# A nanobody against a hotdog fold thioesterase

The target is a hotdog fold thioesterase from Burkholderiales, possibly one domain of a larger protein. The binding site combines a helical face near its N-terminus with a loop near its C-terminus. All structures and binding effects described here come from computation, and none has been measured.

Target sequence: MNTEDSNDLQRLAEGCMQLMRARDHTLTRFGITVDAIGPGTARLSMMFDETTANGLGMAHGGFIFLLADCAFAYACNSRNRYAVGQFCNIVYIKAGEKSGRYTATAEERSLTARSGVYDVTVRDEDLQLIAEFRGHSRIVEGTYFPE

Starting nanobody: EVQLQASGGGLVQAGGSLRLSCAASGRTFDTIATAWFRQAPGKEREFVTAIFMIGLLTSYTDSVKGRFTISRDNAKNTVYLEMNSLKPEDTAVYYCATSTNTDVHYYRREDYYNYWGQGTQVTVSS

A model of the two together, with the target as the first chain:
């Protein structure tokens, strides 16, 4: 419709995010918010407290992984193709305090016709690096909007 | 609850232009898509065009591509249909409709839309 291709890609990313989020009960259940979205990028955050702490009183690694995985999922689904995680890994850099707002920022590193690579950082509210996550996505049949 | 007011119809010569408006009021926050349908005398109501409010992406039936343009004025909560190069075959009652349904792939179907405006008559004389 318009001649501003970067604006079209941004609008598409926002539309894909809103359709995906409308049915995303995980975000609602755990209070995860989508703070920013763009083509191949996403920033999500979550409030941590005693209900998300592990048995040592620190931020539970499973919830850190969940937040990173959500950011990965929104980033790889931002280009109007359904994408699923095929392989993921996380490195926990620093033990996180049990309380505070944690933020996951996902960025696309590469994209082919059928796969993508995304890096996600998880930081606490003091911006300390808590974890590094890498997700490998697989593009599957289907789109969020008709083409 | 959403109320839709379609307006802007009239009589025009072939090759002419008209602009239709669909003004929305009420609880419009959840609107996913707005579309125009049309019904010619003796025919089934058919899809013309839609705009997806999220992302502002658009779609057109083949017979109007390049001639019709759908757009949105966010400040007025109004969707427009600019109709150019009008043909006698475009003669119909035009209806606007909105949907809150996130299954957007069904957007060409009438039953995808849960709110409908009153029609506005467009008559194109040869």
């Amino acid at each position: 419709m318009n001649t501003e291709d970067s604006n079209d890609l941004q609008r598409l990313a926002e539309g894909c995010m809103q359709l995906m989020r409308a049915r995303d009960h995980t975000l609602t259940r755990f209070g995860i918010t989508v703070d920013a979205i763009g083509p191949g990028t996403a920033r999500l955050s979550m409030m941590f407290d005693e209900t998300t702490a592990n048995g040592l009183g620190m931020a539970h690694g499973g919830f850190i992984f969940l937040l990173a995985d959500c950011a990965f999922a929104y980033a790889c689904n931002s280009r109007n193709r359904y994408a699923v995680g095929q392989f993921c890994n996380i490195v926990y850099i620093k033990a996180g305090e049990k309380s505070g707002r944690y933020t996951a920022t996902a960025e696309e590193r590469s994209l082919t016709a059928r796969s993508g690579v995304y890096d996600v950082t998880v930081r606490d509210e003091d911006l300390q690096l808590i974890a590094e996550f890498r997700g490998h996505s697989r593009i599957v049949e289907g789109t969020y909007f008709p083409e | 609850e959403v109320q839709l007011q379609a307006s802007g119809g009239g009589l025009v010569q072939a090759g002419g232009s008209l602009r239709l408006s669909c003004a929305a009021s009420g609880r419009t926050f959840d609107t996913i898509a707005t579309a125009w349908f049309r019904q010619a005398p003796g025919k089934e109501r058919e899809f013309v065009t839609a705009i997806f409010m999220i992302g502002l992406l658009t779609s057109y039936t083949d017979s109007v591509k390049g001639r019709f343009t759908i757009s949105r004025d966010n400040a007025k909560n109004t969707v427009y249909l600019e109709m150019n190069s009008l043909k006698p075959e475009d003669t119909a009652v035009y209806y606007c409709a909105t949907s809150t349904n996130t299954d957007v792939h069904y957007y060409r179907r009438e039953d995808y839309y849960n709110y409908w405006g009153q029609g506005t008559q467009v008559t194109v004389s040869s």

Residues are numbered sequentially along each chain, without an antibody numbering scheme. At the outset, the nanobody's CDR2 and CDR3 loops meet Q18, L19 and R23 of the target's helix and T143, F145 and P146 of its loop. Each mutant carries swaps in the nanobody and is compared with the baseline, the best design up to that point.

## 1. I54Y

The CDR2 swap I54Y is predicted to weaken binding. The isoleucine rests against the target's Q18, L19 and F145, bridging helix and loop, whereas the tyrosine mutant has no reliable placement. In this setting, a long, flat ring may be a poor substitute for a compact, branched side chain.

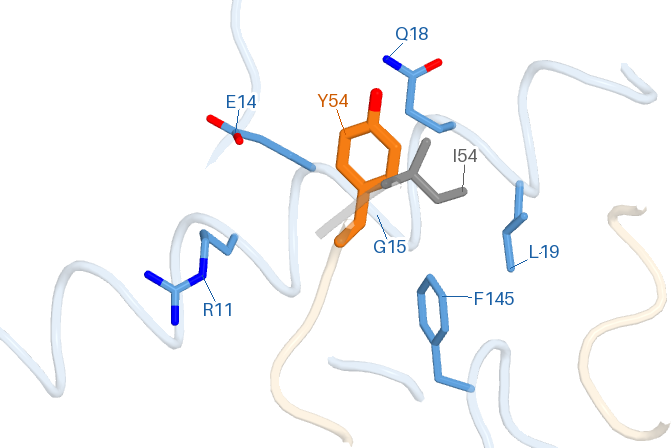
I54Y near target R11, E14, G15, Q18, L19 and F145, with the old side chain gray, the new one orange and target residues blue. Each close-up shows one of several predicted models, with close polar atoms joined by dashes; the text counts only contacts that most of the models share.

## 2. Y107W

In CDR3, Y107W is predicted to be damaging. Y107 lies against the target's P146, a common pairing of aromatic ring and proline. With tryptophan the binding mode becomes uncertain, perhaps because the double ring is too bulky.

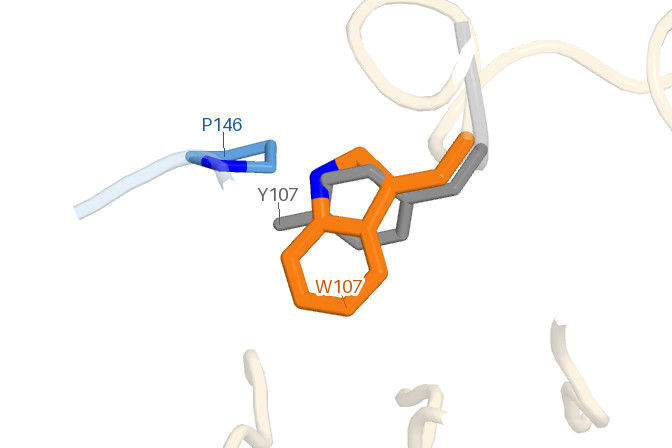
Y107W beside target P146.

## 3. Y107P

Weaker binding is predicted for Y107P. The aromatic face that covers target P146 is removed, and no dependable complex emerges. Proline also restricts the backbone and could reshape CDR3.

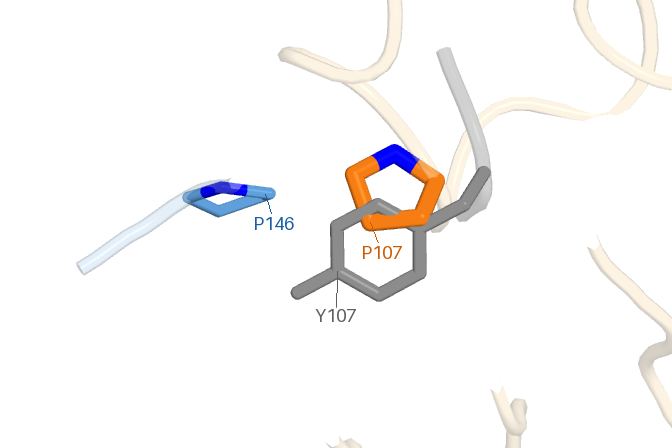
Y107P with target P146.

## 4. D103M

D103M, in CDR3, is predicted to be tolerated, with essentially no change. The aspartate only grazes target R23, and methionine finds no lasting partner, so the opposite charges apparently contribute little. Elsewhere, the nanobody's M53 takes over the contact with target Q18, while I54 shifts to target R11. The baseline keeps D103.

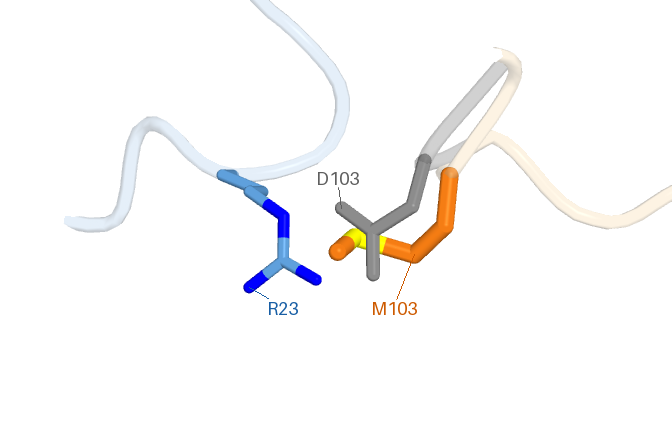
D103M near target R23.

## 5. G55D/Y107F

Together, G55D and Y107F are predicted to weaken binding. G55 in CDR2 brushes the target's R11 and G15, and Y107 covers its P146. The mutant adds a charge at the first position, removes a hydroxyl at the second and cannot be placed with certainty. The two effects cannot be separated here.

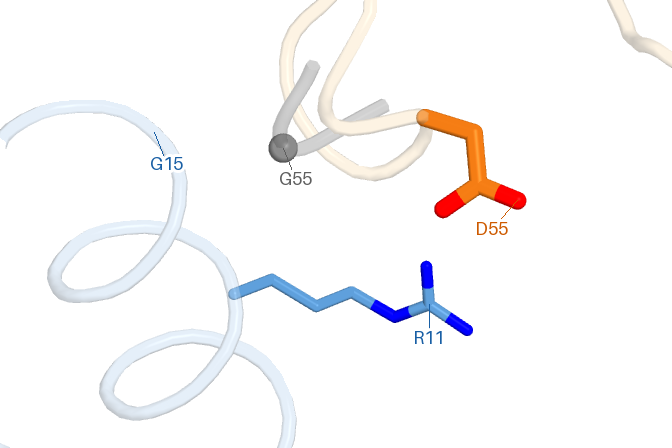
G55D with target R11 and G15, the mutant superimposed on the earlier design's pose.

## 6. V104I

The prediction for V104I, in CDR3, is weaker binding. Valine sits against both L19 and F145 of the target. Isoleucine adds just one carbon, yet the complex becomes ill-defined, suggesting little room for extra bulk.

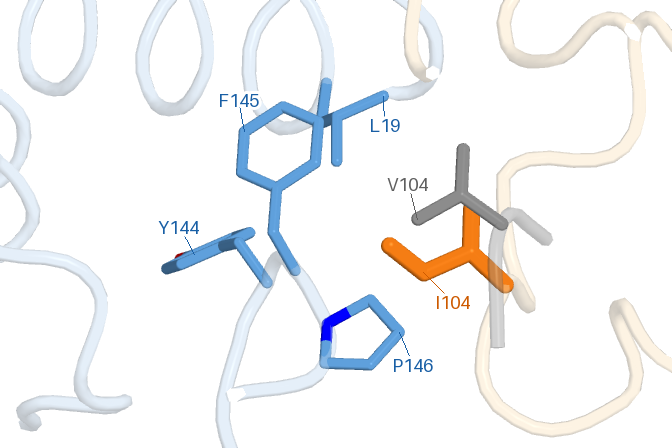
V104I among target L19, Y144, F145 and P146.

## 7. I54Y/V104T

I54Y/V104T is predicted to strengthen binding. Threonine, about the size of valine, keeps the contacts with target L19 and F145 and adds a hydrogen bond to the backbone of target Y144. Y54 touches target Q18 but gives up the isoleucine's contacts with L19 and F145.

Since I54Y alone is unfavorable, the new hydrogen bond is a plausible source of the gain. V104T is not examined alone, however, and the swaps may cooperate. Both enter the baseline.

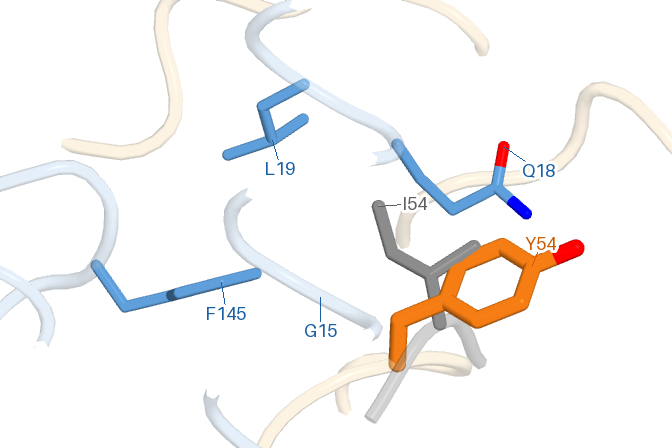
I54Y with target G15, Q18, L19 and F145.

## 8. G55D

On this baseline, G55D is predicted to be advantageous, and it is carried forward. Glycine lightly touches the target's R11, L12, G15 and F145, while aspartate holds no consistent contact, so the contacts do not explain the gain. The contrast with mutant 5 could reflect either the absence of Y107F or the changed background.

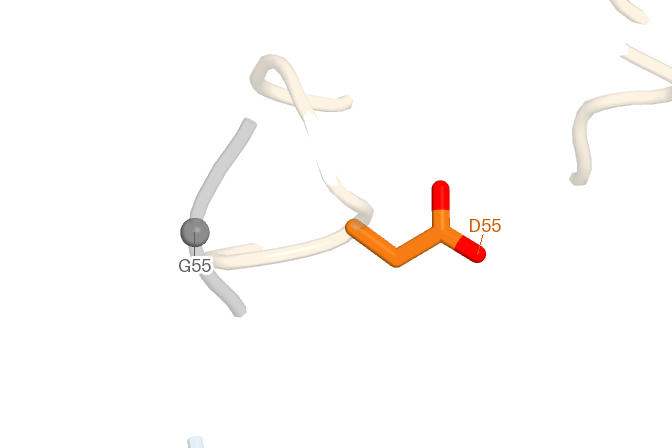
G55D, with the old binder superimposed on the new pose and no target residue close enough to be drawn.

## 9. L57P

Stronger binding is predicted for the CDR2 swap L57P, which joins the baseline. Leucine touches target P146, whereas proline has no persistent partner. Meanwhile, the nanobody's T104 regains contact with target L19, an interaction that varies between models. The benefit may be indirect, with proline holding CDR2 in a suitable shape.

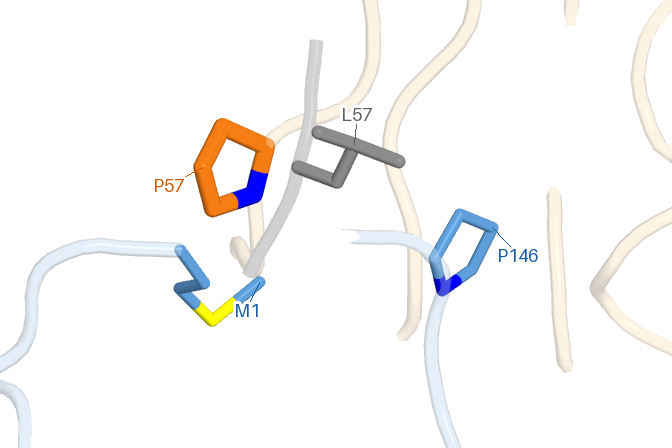
L57P with target M1 and P146.

## 10. Y107H

Y107H is predicted to be damaging. Histidine still reaches target P146, but the nanobody's T104 loses its contact with target L19. A smaller, more polar ring may support CDR3 less well, even though the local contact survives.

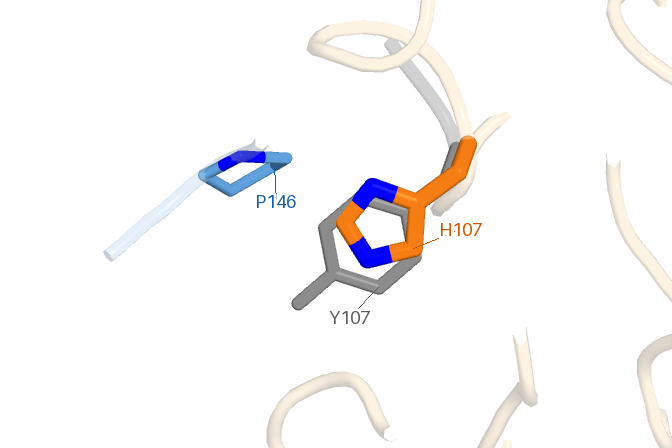
Y107H next to target P146.

## 11. L56N/P57R

L56N/P57R is predicted to weaken binding sharply. L56 in CDR2 nestles against the target's R11, L12 and F145, while P57 has no regular contact. The mutant lacks a well-defined position on the target. Making a hydrophobic contact polar, freeing the backbone and adding positive charge near R11 could each contribute.

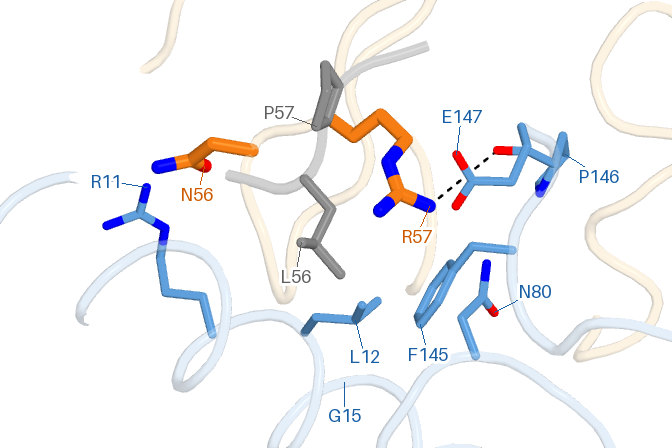
L56N/P57R with target R11, L12, G15, N80, F145, P146 and E147.

## 12. T104L

A large loss of binding is predicted for T104L. Leucine keeps target L19 and F145 and also reaches P146, but it has no hydroxyl to bond with the backbone of Y144. The neighboring nanobody residue H105 also loses a hydrogen bond to target T143. Extra hydrophobic contact apparently cannot repay the lost polar bonds.

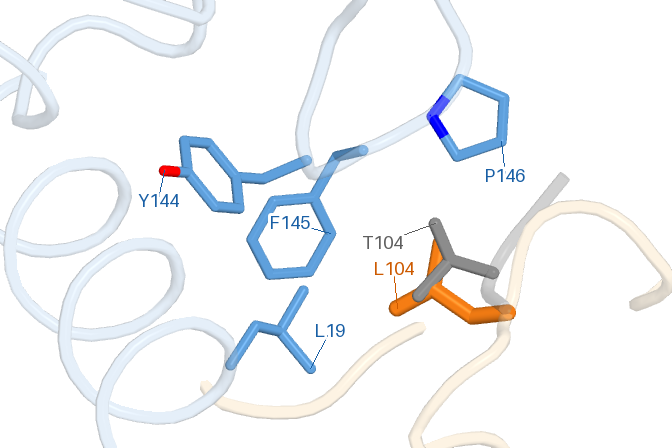
T104L among target L19, Y144, F145 and P146.

## 13. F52V/T102R

The pair F52V/T102R is predicted to be severely damaging. F52 in CDR2 lies against target F145 and P146, and T102 in CDR3 against target L19. The mutant yields no trustworthy complex. Valine probably cannot cover the same surface as the ring, and arginine may be repelled by target R23, but neither swap can be blamed individually.

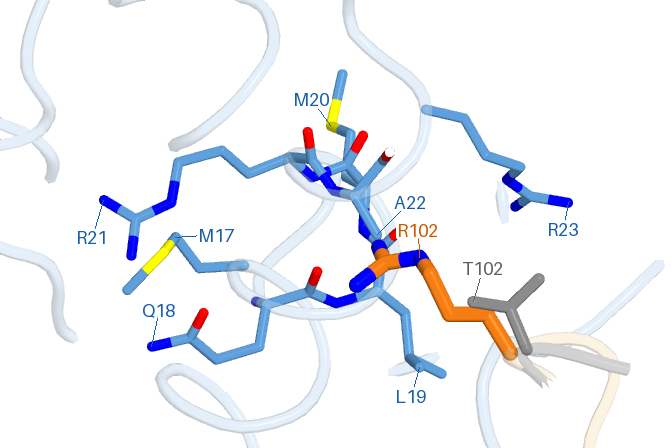
T102R with target M17, Q18, L19, M20, R21, A22 and R23, the mutant superimposed on the earlier design's pose.

## 14. Y54D

Y54D is predicted to weaken binding greatly. In the current baseline, Y54 lies along the target's R11, E14, G15 and Q18, forming a backbone hydrogen bond with R11 and another hydrogen bond with Q18. Aspartate only skims R11 and G15. The ring probably suits the flat patch left by the helix's glycine, which a short acid cannot cover, and target E14 may repel the new charge.

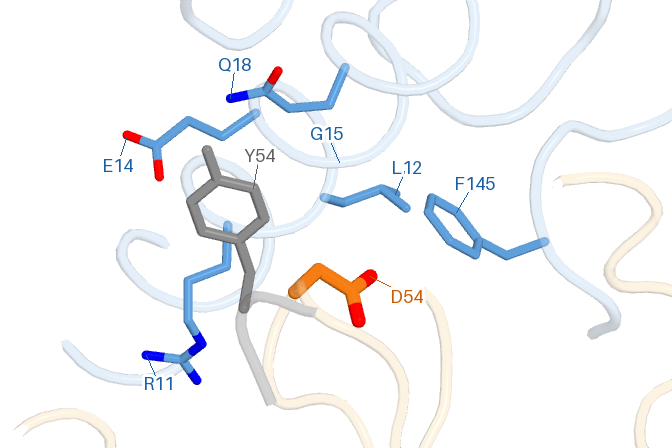
Y54D with target R11, L12, E14, G15, Q18 and F145.

## 15. L56E/T102W

Much weaker binding is predicted for L56E/T102W. L56 contacts target R11, L12 and F145, and T102 contacts target L19, but the mutant has no credible binding mode. Glutamate brings charge to a largely hydrophobic patch, and tryptophan may crowd the helix. Either or both could be responsible.

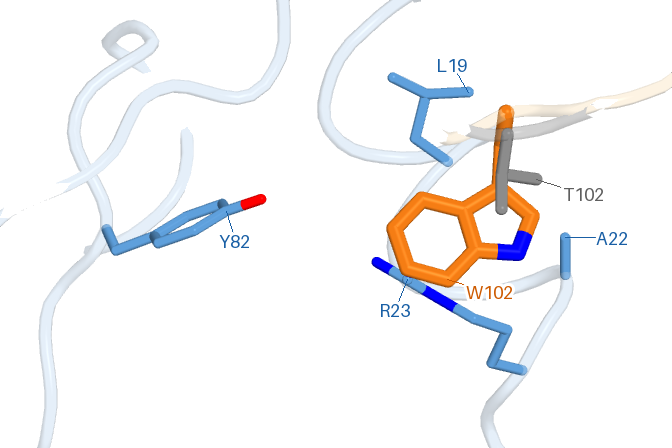
T102W with target L19, A22, R23 and Y82, the mutant superimposed on the earlier design's pose.

## 16. T104R

T104R is predicted to be highly damaging. Threonine fits against target L19 and F145 while bonding to the backbone of Y144. With arginine, the nanobody's placement is unresolved. As with isoleucine and leucine, size is a likely problem, here compounded by charge.

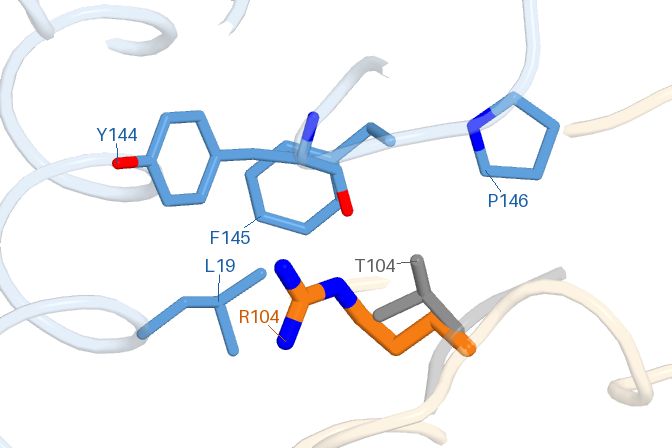
T104R among target L19, Y144, F145 and P146.

## What the target asks of a binder

The best design is mutant 9, which carries I54Y/G55D/L57P/V104T. It is predicted to bind far more strongly than the starting nanobody, and its interface is modelled with confidence.

Final nanobody: EVQLQASGGGLVQAGGSLRLSCAASGRTFDTIATAWFRQAPGKEREFVTAIFMYDLPTSYTDSVKGRFTISRDNAKNTVYLEMNSLKPEDTAVYYCATSTNTDTHYYRREDYYNYWGQGTQVTVSS

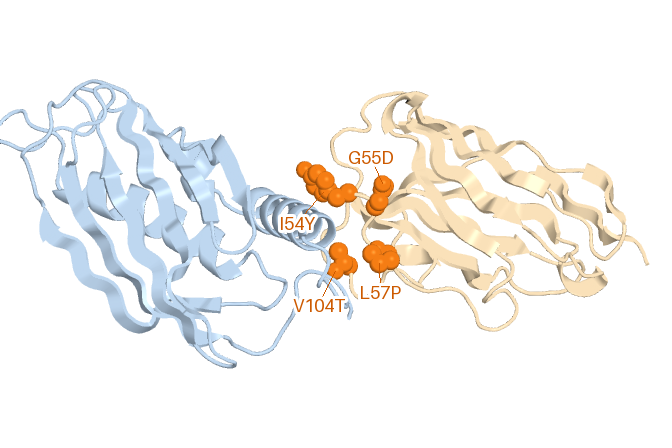
The whole final complex, with the target pale blue, the nanobody pale orange and side chains that differ from the start as orange spheres.

The predictions favor hydrophobic cover over the target's L19 and F145, edged with hydrogen bonds. The nanobody's I32 and T102 meet L19, F52 and L56 meet F145, and M53 and T104 reach both. Position 104 does best with threonine, which is small and can bond to the backbone of target Y144, while H105 bonds to target T143 nearby. Tyrosine is preferred at 107, against target P146, and at 54, along the helix, although Y54 is favored only in designs that also carry T104. D55 and P57 help in the predictions without stable contacts of their own.

The predictions argue against larger side chains at 104, a short acid at 54, and tryptophan, proline or histidine at 107. They also favor keeping an aromatic at 52, a hydrophobic residue at 56 and a small one at 102, though that evidence comes only from paired swaps.